The surface that the binder covered on this target, a thioredoxin family protein from Flavobacterium, centred on a largely nonpolar loop leading into a helix at the Cys-Ala-Pro-Cys motif. Neighbouring loops extended the nonpolar patch, and charged side chains lay around its edge. The binder was a nanobody (VHH) of 126 residues, numbered here sequentially along the chain, as is the target, rather than by an antibody scheme.

Target sequence: MKSFEQIIHSDKPVLIDFYLPVCAPCEKLATVLDSVKQSLGNRIKVVKVDVERNKALAHAYKVRLVPTVMLFQKGKKLWQQSGMVSSGELLGTILQKSN

Starting nanobody: QVQLQESGGGLVMTGGSLRLSCAVSGRTLSVLSIAWFRQAPGKEREFVSGMFWDNGRTYSADSVKDRFTISRDKTKNTVYLQMNSLKPEDTAVYYCAAYAPPPGSGSGSSMYLIYWGQGTQVTVSS

The two are predicted to dock like this:
Amino acid sequence: MKSFEQIIHSDKPVLIDFYLPVCAPCEKLATVLDSVKQSLGNRIKVVKVDVERNKALAHAYKVRLVPTVMLFQKGKKLWQQSGMVSSGELLGTILQKSN
Amino acid sequence: QVQLQESGGGLVMTGGSLRLSCAVSGRTLSVLSIAWFRQAPGKEREFVSGMFWDNGRTYSADSVKDRFTISRDKTKNTVYLQMNSLKPEDTAVYYCAAYAPPPGSGSGSSMYLIYWGQGTQVTVSS
Repeated sequence: MKSFEQIIHSDKPVLIDFYLPVCAPCEKLATVLDSVKQSLGNRIKVVKVDVERNKALAHAYKVRLVPTVMLFQKGKKLWQQSGMVSSGELLGTILQKSN
Repeated sequence: QVQLQESGGGLVMTGGSLRLSCAVSGRTLSVLSIAWFRQAPGKEREFVSGMFWDNGRTYSADSVKDRFTISRDKTKNTVYLQMNSLKPEDTAVYYCAAYAPPPGSGSGSSMYLIYWGQGTQVTVSS
């Protein structure tokens, strides 16, 4: 399994979904992320992070609200949002922020 | 804003049963989900079982789904975890958690804060 550092240093944009089980907006966001992954295919990576199984990581990135999605590329955080985002907004953000 | 108090932990023999309780107070109308987590020494806290507050739908981790049942008593604002067929690997501090929108957010907020209880120790001996 790749480390988090290896994952975010991808040349491709990487969406990191910080979540918990039994969280209704987390489930809805997962559906949005699936739609975006379907639209962009191999041009992005989507990785889900359970914030309690990964407490040190969540703390390091100051994740206090679920869901929180972050966009990374080449090791840099390009954008984040807590709560819901539409697939259209997310697609637009990926195209605007990444190369 | 949401307070949680666990109780019902203790020492039990392998194969035994315990029922944990989580009393919920404060902004109880804001609670969207209640979940049980556990943490064994030296390990990360892991999800055990949870319930969506609006429709009562439940979900449990695969390791416990046939042995643990989450339930609630809405008149007491209390959530229970019935733990049957206990094994030594179930030994942990068990935490109740509530997911609720941040204070001052409007109804229908799509993000949650996580409120934790103080935990109750469960020890399963051979």

Nothing was measured at the bench: all structures and all effects on binding came from computation.

In the starting complex, the target's L20, P21, V22 and C23 were surrounded by the binder's S33 in CDR1, F52 and Y59 in CDR2, Y99 and I114 in CDR3, and F37 and F47 in the framework. The binder's CDR3 stretch from S110 to L113 reached the target's P25, L65, V66, S82 and M84. At the edge, the binder's R45, E46 and R57 formed salt bridges with the target's E52, R53 and E27, respectively. Each candidate was made from the best design so far and compared with it.

The first candidate, Y59F+Y99I, was expected to be a weaker binder than the starting design. The binder's Y59 had rested against the target's P21 and V22, while Y99 had touched L20, V22 and C23 and formed a hydrogen bond to the backbone of P21. Phenylalanine kept the ring at 59 without its hydroxyl, whereas isoleucine at 99 gave up both. The variant could not be placed reliably on the target, so its new contacts were unknown, and the loss could not be assigned to either substitution.

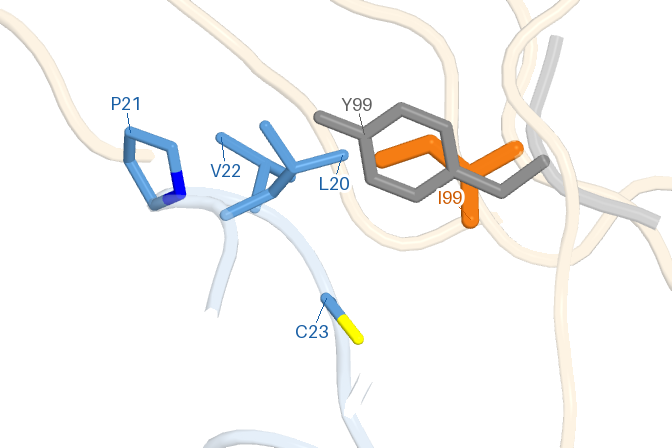
Y99I beside the target's L20, P21, V22 and C23, with the old side chain in gray, the new one in orange and target residues in blue. In every panel, a dashed line is a polar contact in that particular model; the description keeps to bonds found in a majority of the models.

With Y99V alone, predicted binding was reduced. Again no dependable complex emerged, but here the loss belonged to a single position. Valine is nonpolar, yet it is much shorter than tyrosine and has no side-chain group for hydrogen bonding. It probably could neither fill the space beside the target's L20, V22 and C23 nor reach the backbone of P21.

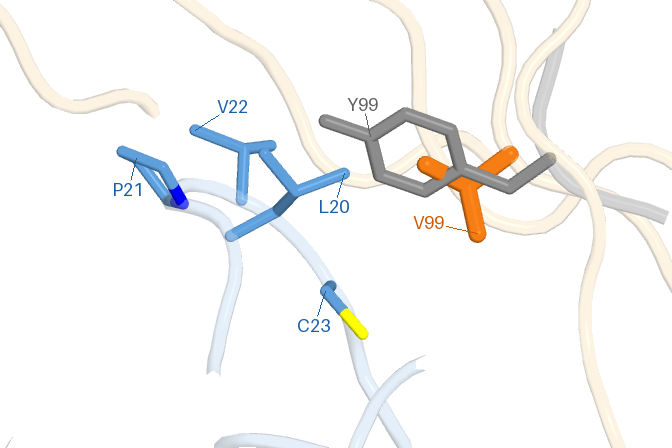
Y99V with the target's L20, P21, V22 and C23.

R57K+Y99L was computed to be unfavorable. Lysine preserved the positive charge with which the binder's R57 had paired with the target's E27, and leucine offered more reach than valine at 99, though still no ring or hydroxyl. The binding arrangement was left uncertain. The result was consistent with a need for tyrosine at 99, but did not separate the two substitutions.

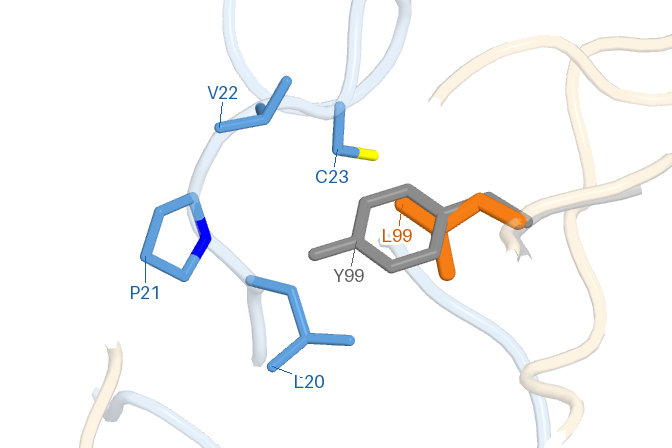
Y99L with the target's L20, P21, V22 and C23.

Predicted binding was also reduced for Y99I+L113W. Besides removing the tyrosine from the target's central loop, this candidate put a bulky indole in CDR3 where a leucine had lain against the target's L65. No trustworthy placement was obtained. Tryptophan evidently did not make up for the change at 99, and its own effect remained unknown.

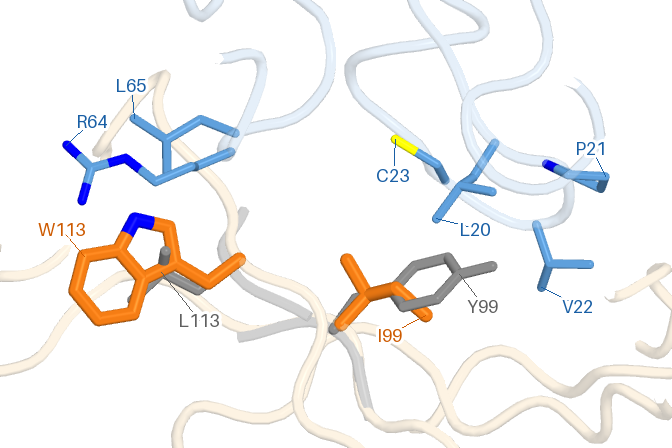
Y99I+L113W laid onto the earlier design's pose, with the target's L20 to C23, R64 and L65.

G50V, in CDR2, was expected to give a weaker binder. The glycine had only grazed the target's V22, and the variant had no well-defined position on the target. A slight contact need not mean that there is room to spare: a branched side chain here may have crowded V22 or the binder residues around it. The starting design remained the best design so far.

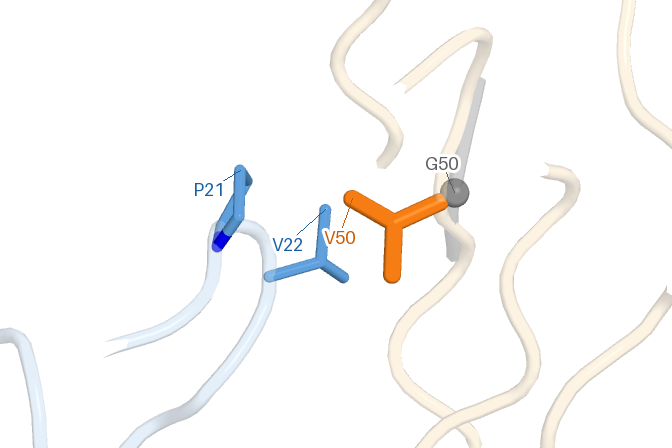
G50V laid onto the earlier design's pose, with the target's P21 and V22.

F52M+Y59G improved predicted binding. The binder's F52 had spanned the target's V22, C23, A24 and E27, whereas methionine reached only V22 and A24. Glycine at 59 gave up the tyrosine's packing against P21 and V22, leaving only a faint touch on V22, and the binder's S33 also lost its nonpolar contact with V22. These thinner contacts did not explain the gain, and neither substitution was tested alone. Both were carried forward in the new best design so far.

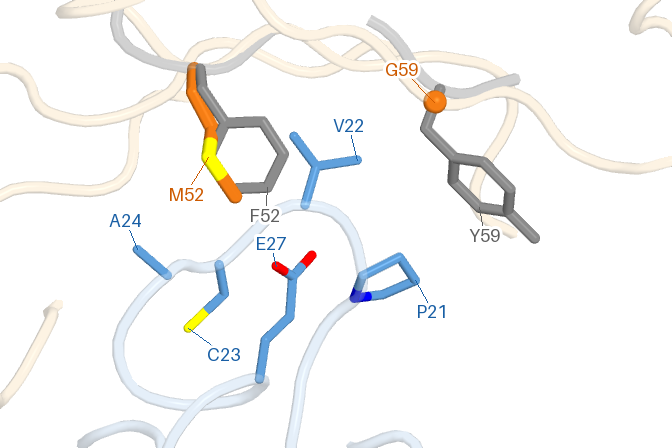
F52M+Y59G with the target's P21, V22, C23, A24 and E27.

S110T left predicted binding essentially unchanged. In CDR3, serine had lain against the target's M84 and formed a hydrogen bond to its backbone. Threonine did both and also touched G83. Either small hydroxyl-bearing residue appeared to suit the site, and the added contact brought no clear benefit, so serine was kept.

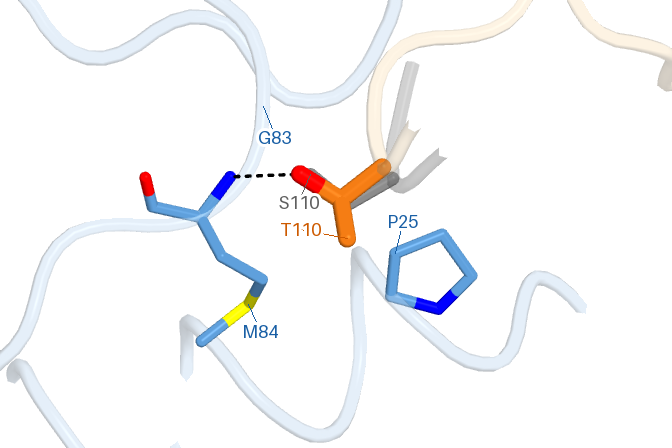
S110T with the target's P25, G83 and M84.

Y99H was computed to be strongly unfavorable. Histidine is aromatic and can form hydrogen bonds, but it is shorter and more polar than tyrosine, and the variant yielded no reliable complex. Taken with the valine result, this suggested that neither nonpolar character nor a small ring was enough. Tyrosine probably suited the site because it could both cover the target's L20, V22 and C23 and reach the backbone of P21.

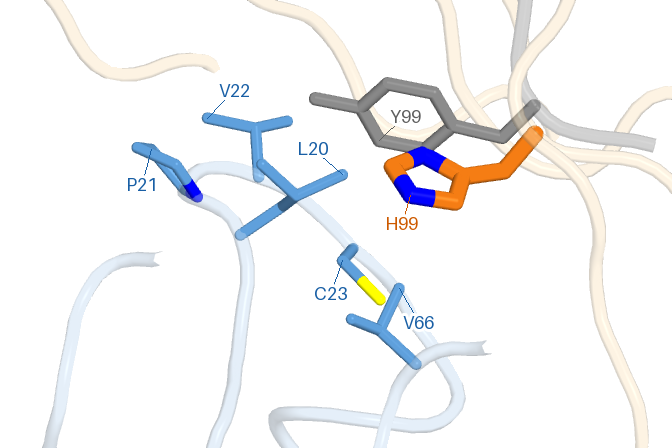
Y99H with the target's L20, P21, V22, C23 and V66.

The candidate carrying Y112K was expected to be a much weaker binder. The binder's Y112 had set its ring against the target's C23 and P25, while its main chain formed a hydrogen bond with that of V66. Where the lysine variant would sit could not be established. Lysine could in principle make the same main-chain bond, so the likelier cause was the exchange of a broad ring for a flexible, charged side chain on a nonpolar patch.

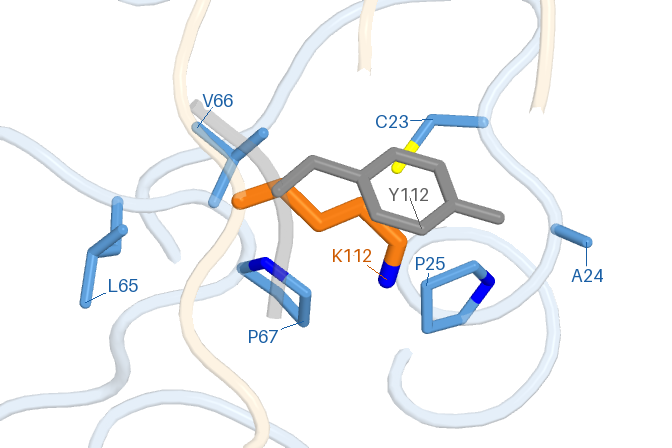
Y112K laid onto the earlier design's pose, with the target's C23, A24, P25, L65, V66 and P67.

For G50R+Y112H, predicted binding was sharply reduced. A long, charged side chain replaced the glycine next to the target's V22, and a smaller, more polar ring replaced the tyrosine on C23 and P25. No credible bound arrangement was found. Both positions had already proved sensitive to single substitutions, so either or both could have been responsible.

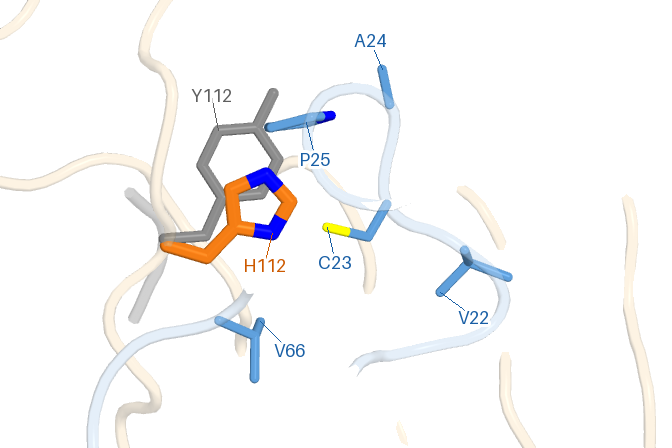
Y112H with the target's V22, C23, A24, P25 and V66.

S33Q, in CDR1, was computed to be highly unfavorable. The serine had formed a hydrogen bond to the backbone of the target's V22, and the glutamine variant could not be positioned with any certainty. Glutamine also forms hydrogen bonds, but its polar group lies farther from the main chain, and it was probably too long for so close an approach. The F52M+Y59G design remained the best design so far.

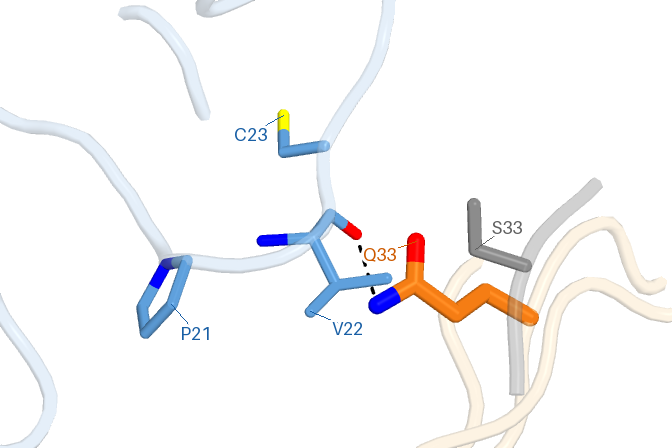
S33Q with the target's P21, V22 and C23.

M52Y was expected to make a much stronger binder. Where methionine had met only the target's V22 and A24, tyrosine regained the contacts with C23 and E27 and added a hydrogen bond to E27. A broad, rigid ring seemed to fit the junction of loop and helix better than a flexible chain, although this candidate could not distinguish the value of the ring from that of its hydroxyl. Y52 was carried forward alongside G59.

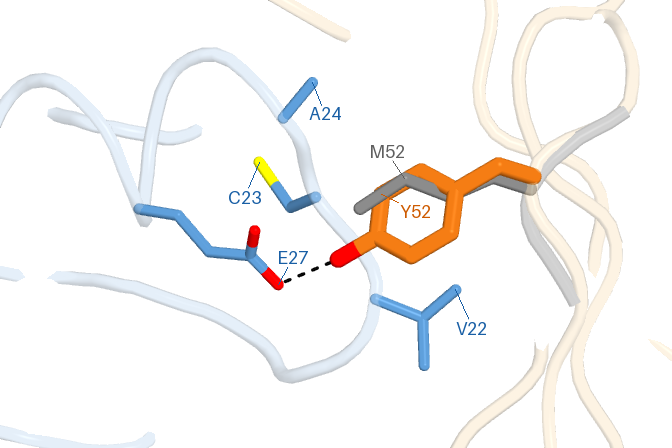
M52Y with the target's V22, C23, A24 and E27.

With L32A, predicted binding was improved. Neither leucine nor alanine at this CDR1 position kept a steady contact with the target, so the contacts offered no explanation. An indirect effect on the loop bearing the adjacent S33 was possible but unproven. The substitution was incorporated into the best design so far.

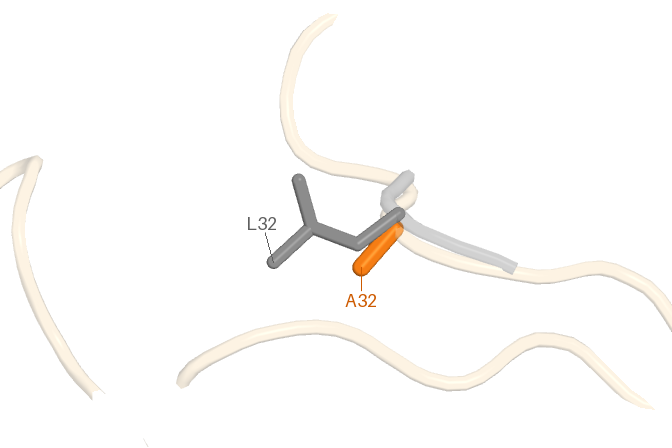
L32A, with no target residue close enough to be drawn.

Y52F made no appreciable difference to predicted binding. Phenylalanine lay against the target's V22, C23, A24 and E27 as tyrosine had, lacking only the hydrogen bond to E27. The advantage over methionine therefore seemed to come mainly from the ring. This also suggested, indirectly, that the earlier gain from F52M+Y59G had come from the change at 59. Tyrosine was retained.

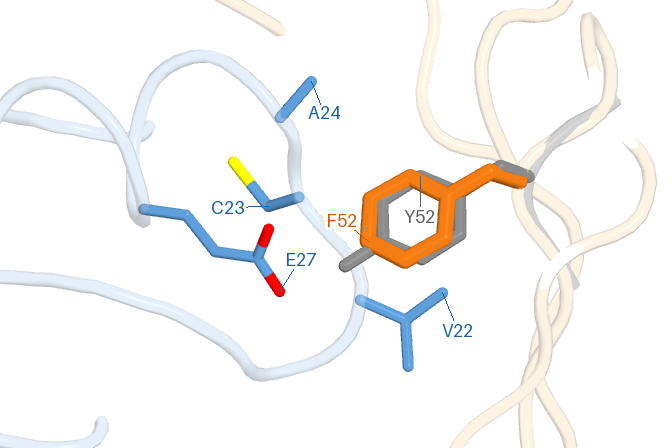
Y52F with the target's V22, C23, A24 and E27.

R57K on its own was computed to be about neutral. Arginine had formed a salt bridge with the target's E27, whereas lysine held no lasting contact with the target. The bridge thus appeared to contribute little, as is common for ion pairs exposed to water. Although the background had changed, this pointed toward Y99L as the cause of the loss in R57K+Y99L. Arginine stayed in place.

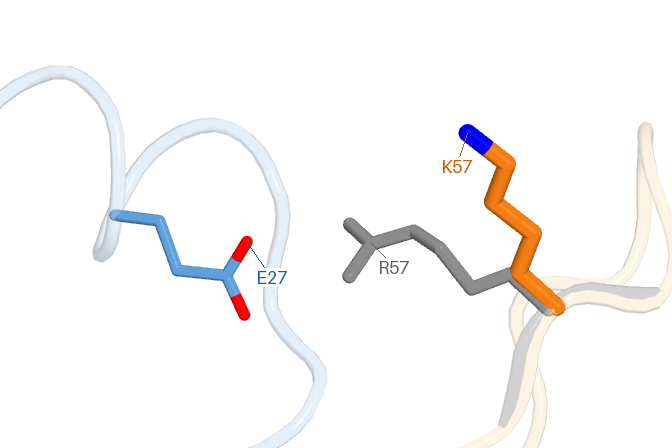
R57K with the target's E27.

G50I+Y99K greatly reduced predicted binding. Isoleucine added branched bulk at the glycine bordering the target's V22, and lysine put a charge where the tyrosine ring had covered L20, V22 and C23. No reliable complex was obtained. The two effects could not be separated, but the result agreed with the earlier losses at both positions, and neither substitution was kept.

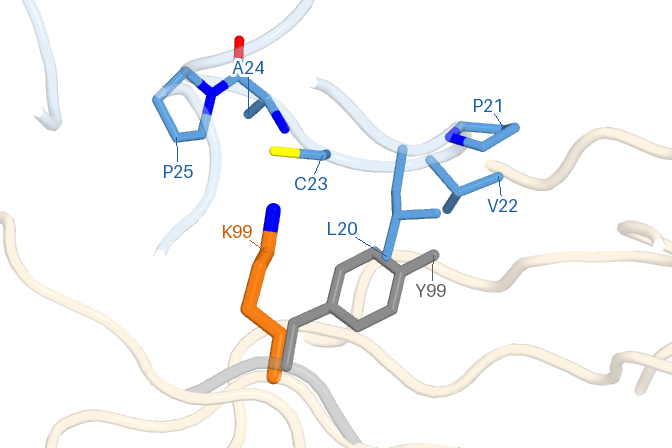
Y99K laid onto the earlier design's pose, with the target's L20 to P25.

The best design overall differed from the start by L32A+F52Y+Y59G. It was expected to be a much stronger binder than the starting nanobody, and its interface was modelled with confidence.

Final nanobody: QVQLQESGGGLVMTGGSLRLSCAVSGRTLSVASIAWFRQAPGKEREFVSGMYWDNGRTGSADSVKDRFTISRDKTKNTVYLQMNSLKPEDTAVYYCAAYAPPPGSGSGSSMYLIYWGQGTQVTVSS

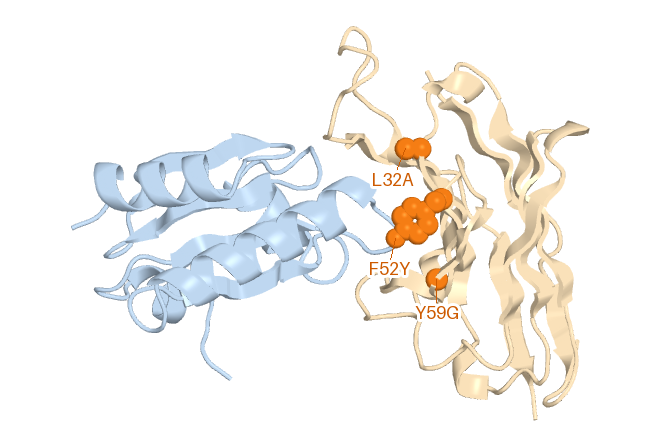
The whole final complex, with the target in pale blue, the binder in pale orange and the side chains that differ from the start as orange spheres.

Against this target, the predictions favored aromatic side chains fitted closely around the stretch from L20 to P25. On the binder, that meant tyrosine at 99, covering the target's L20, V22 and C23 and bonding to the backbone of P21; tyrosine at 112, against C23 and P25; and tyrosine or phenylalanine at 52, running from V22 to E27. Small residues were favored beside the target's V22, namely serine at binder position 33 and glycine at 50. The best design also had glycine at 59, supported only indirectly, and alanine at 32, whose benefit was unexplained. Serine or threonine served at 110, and the salt bridge from 57 appeared dispensable. The framework contacts with the target's L20, P21, V22, E52 and R53 were present in both the starting and final designs, but their importance was never tested. The predictions argued against replacing the tyrosines at 99 and 112 with aliphatic, charged or smaller polar side chains, against methionine in place of the ring at 52, and against added bulk at 33 or 50.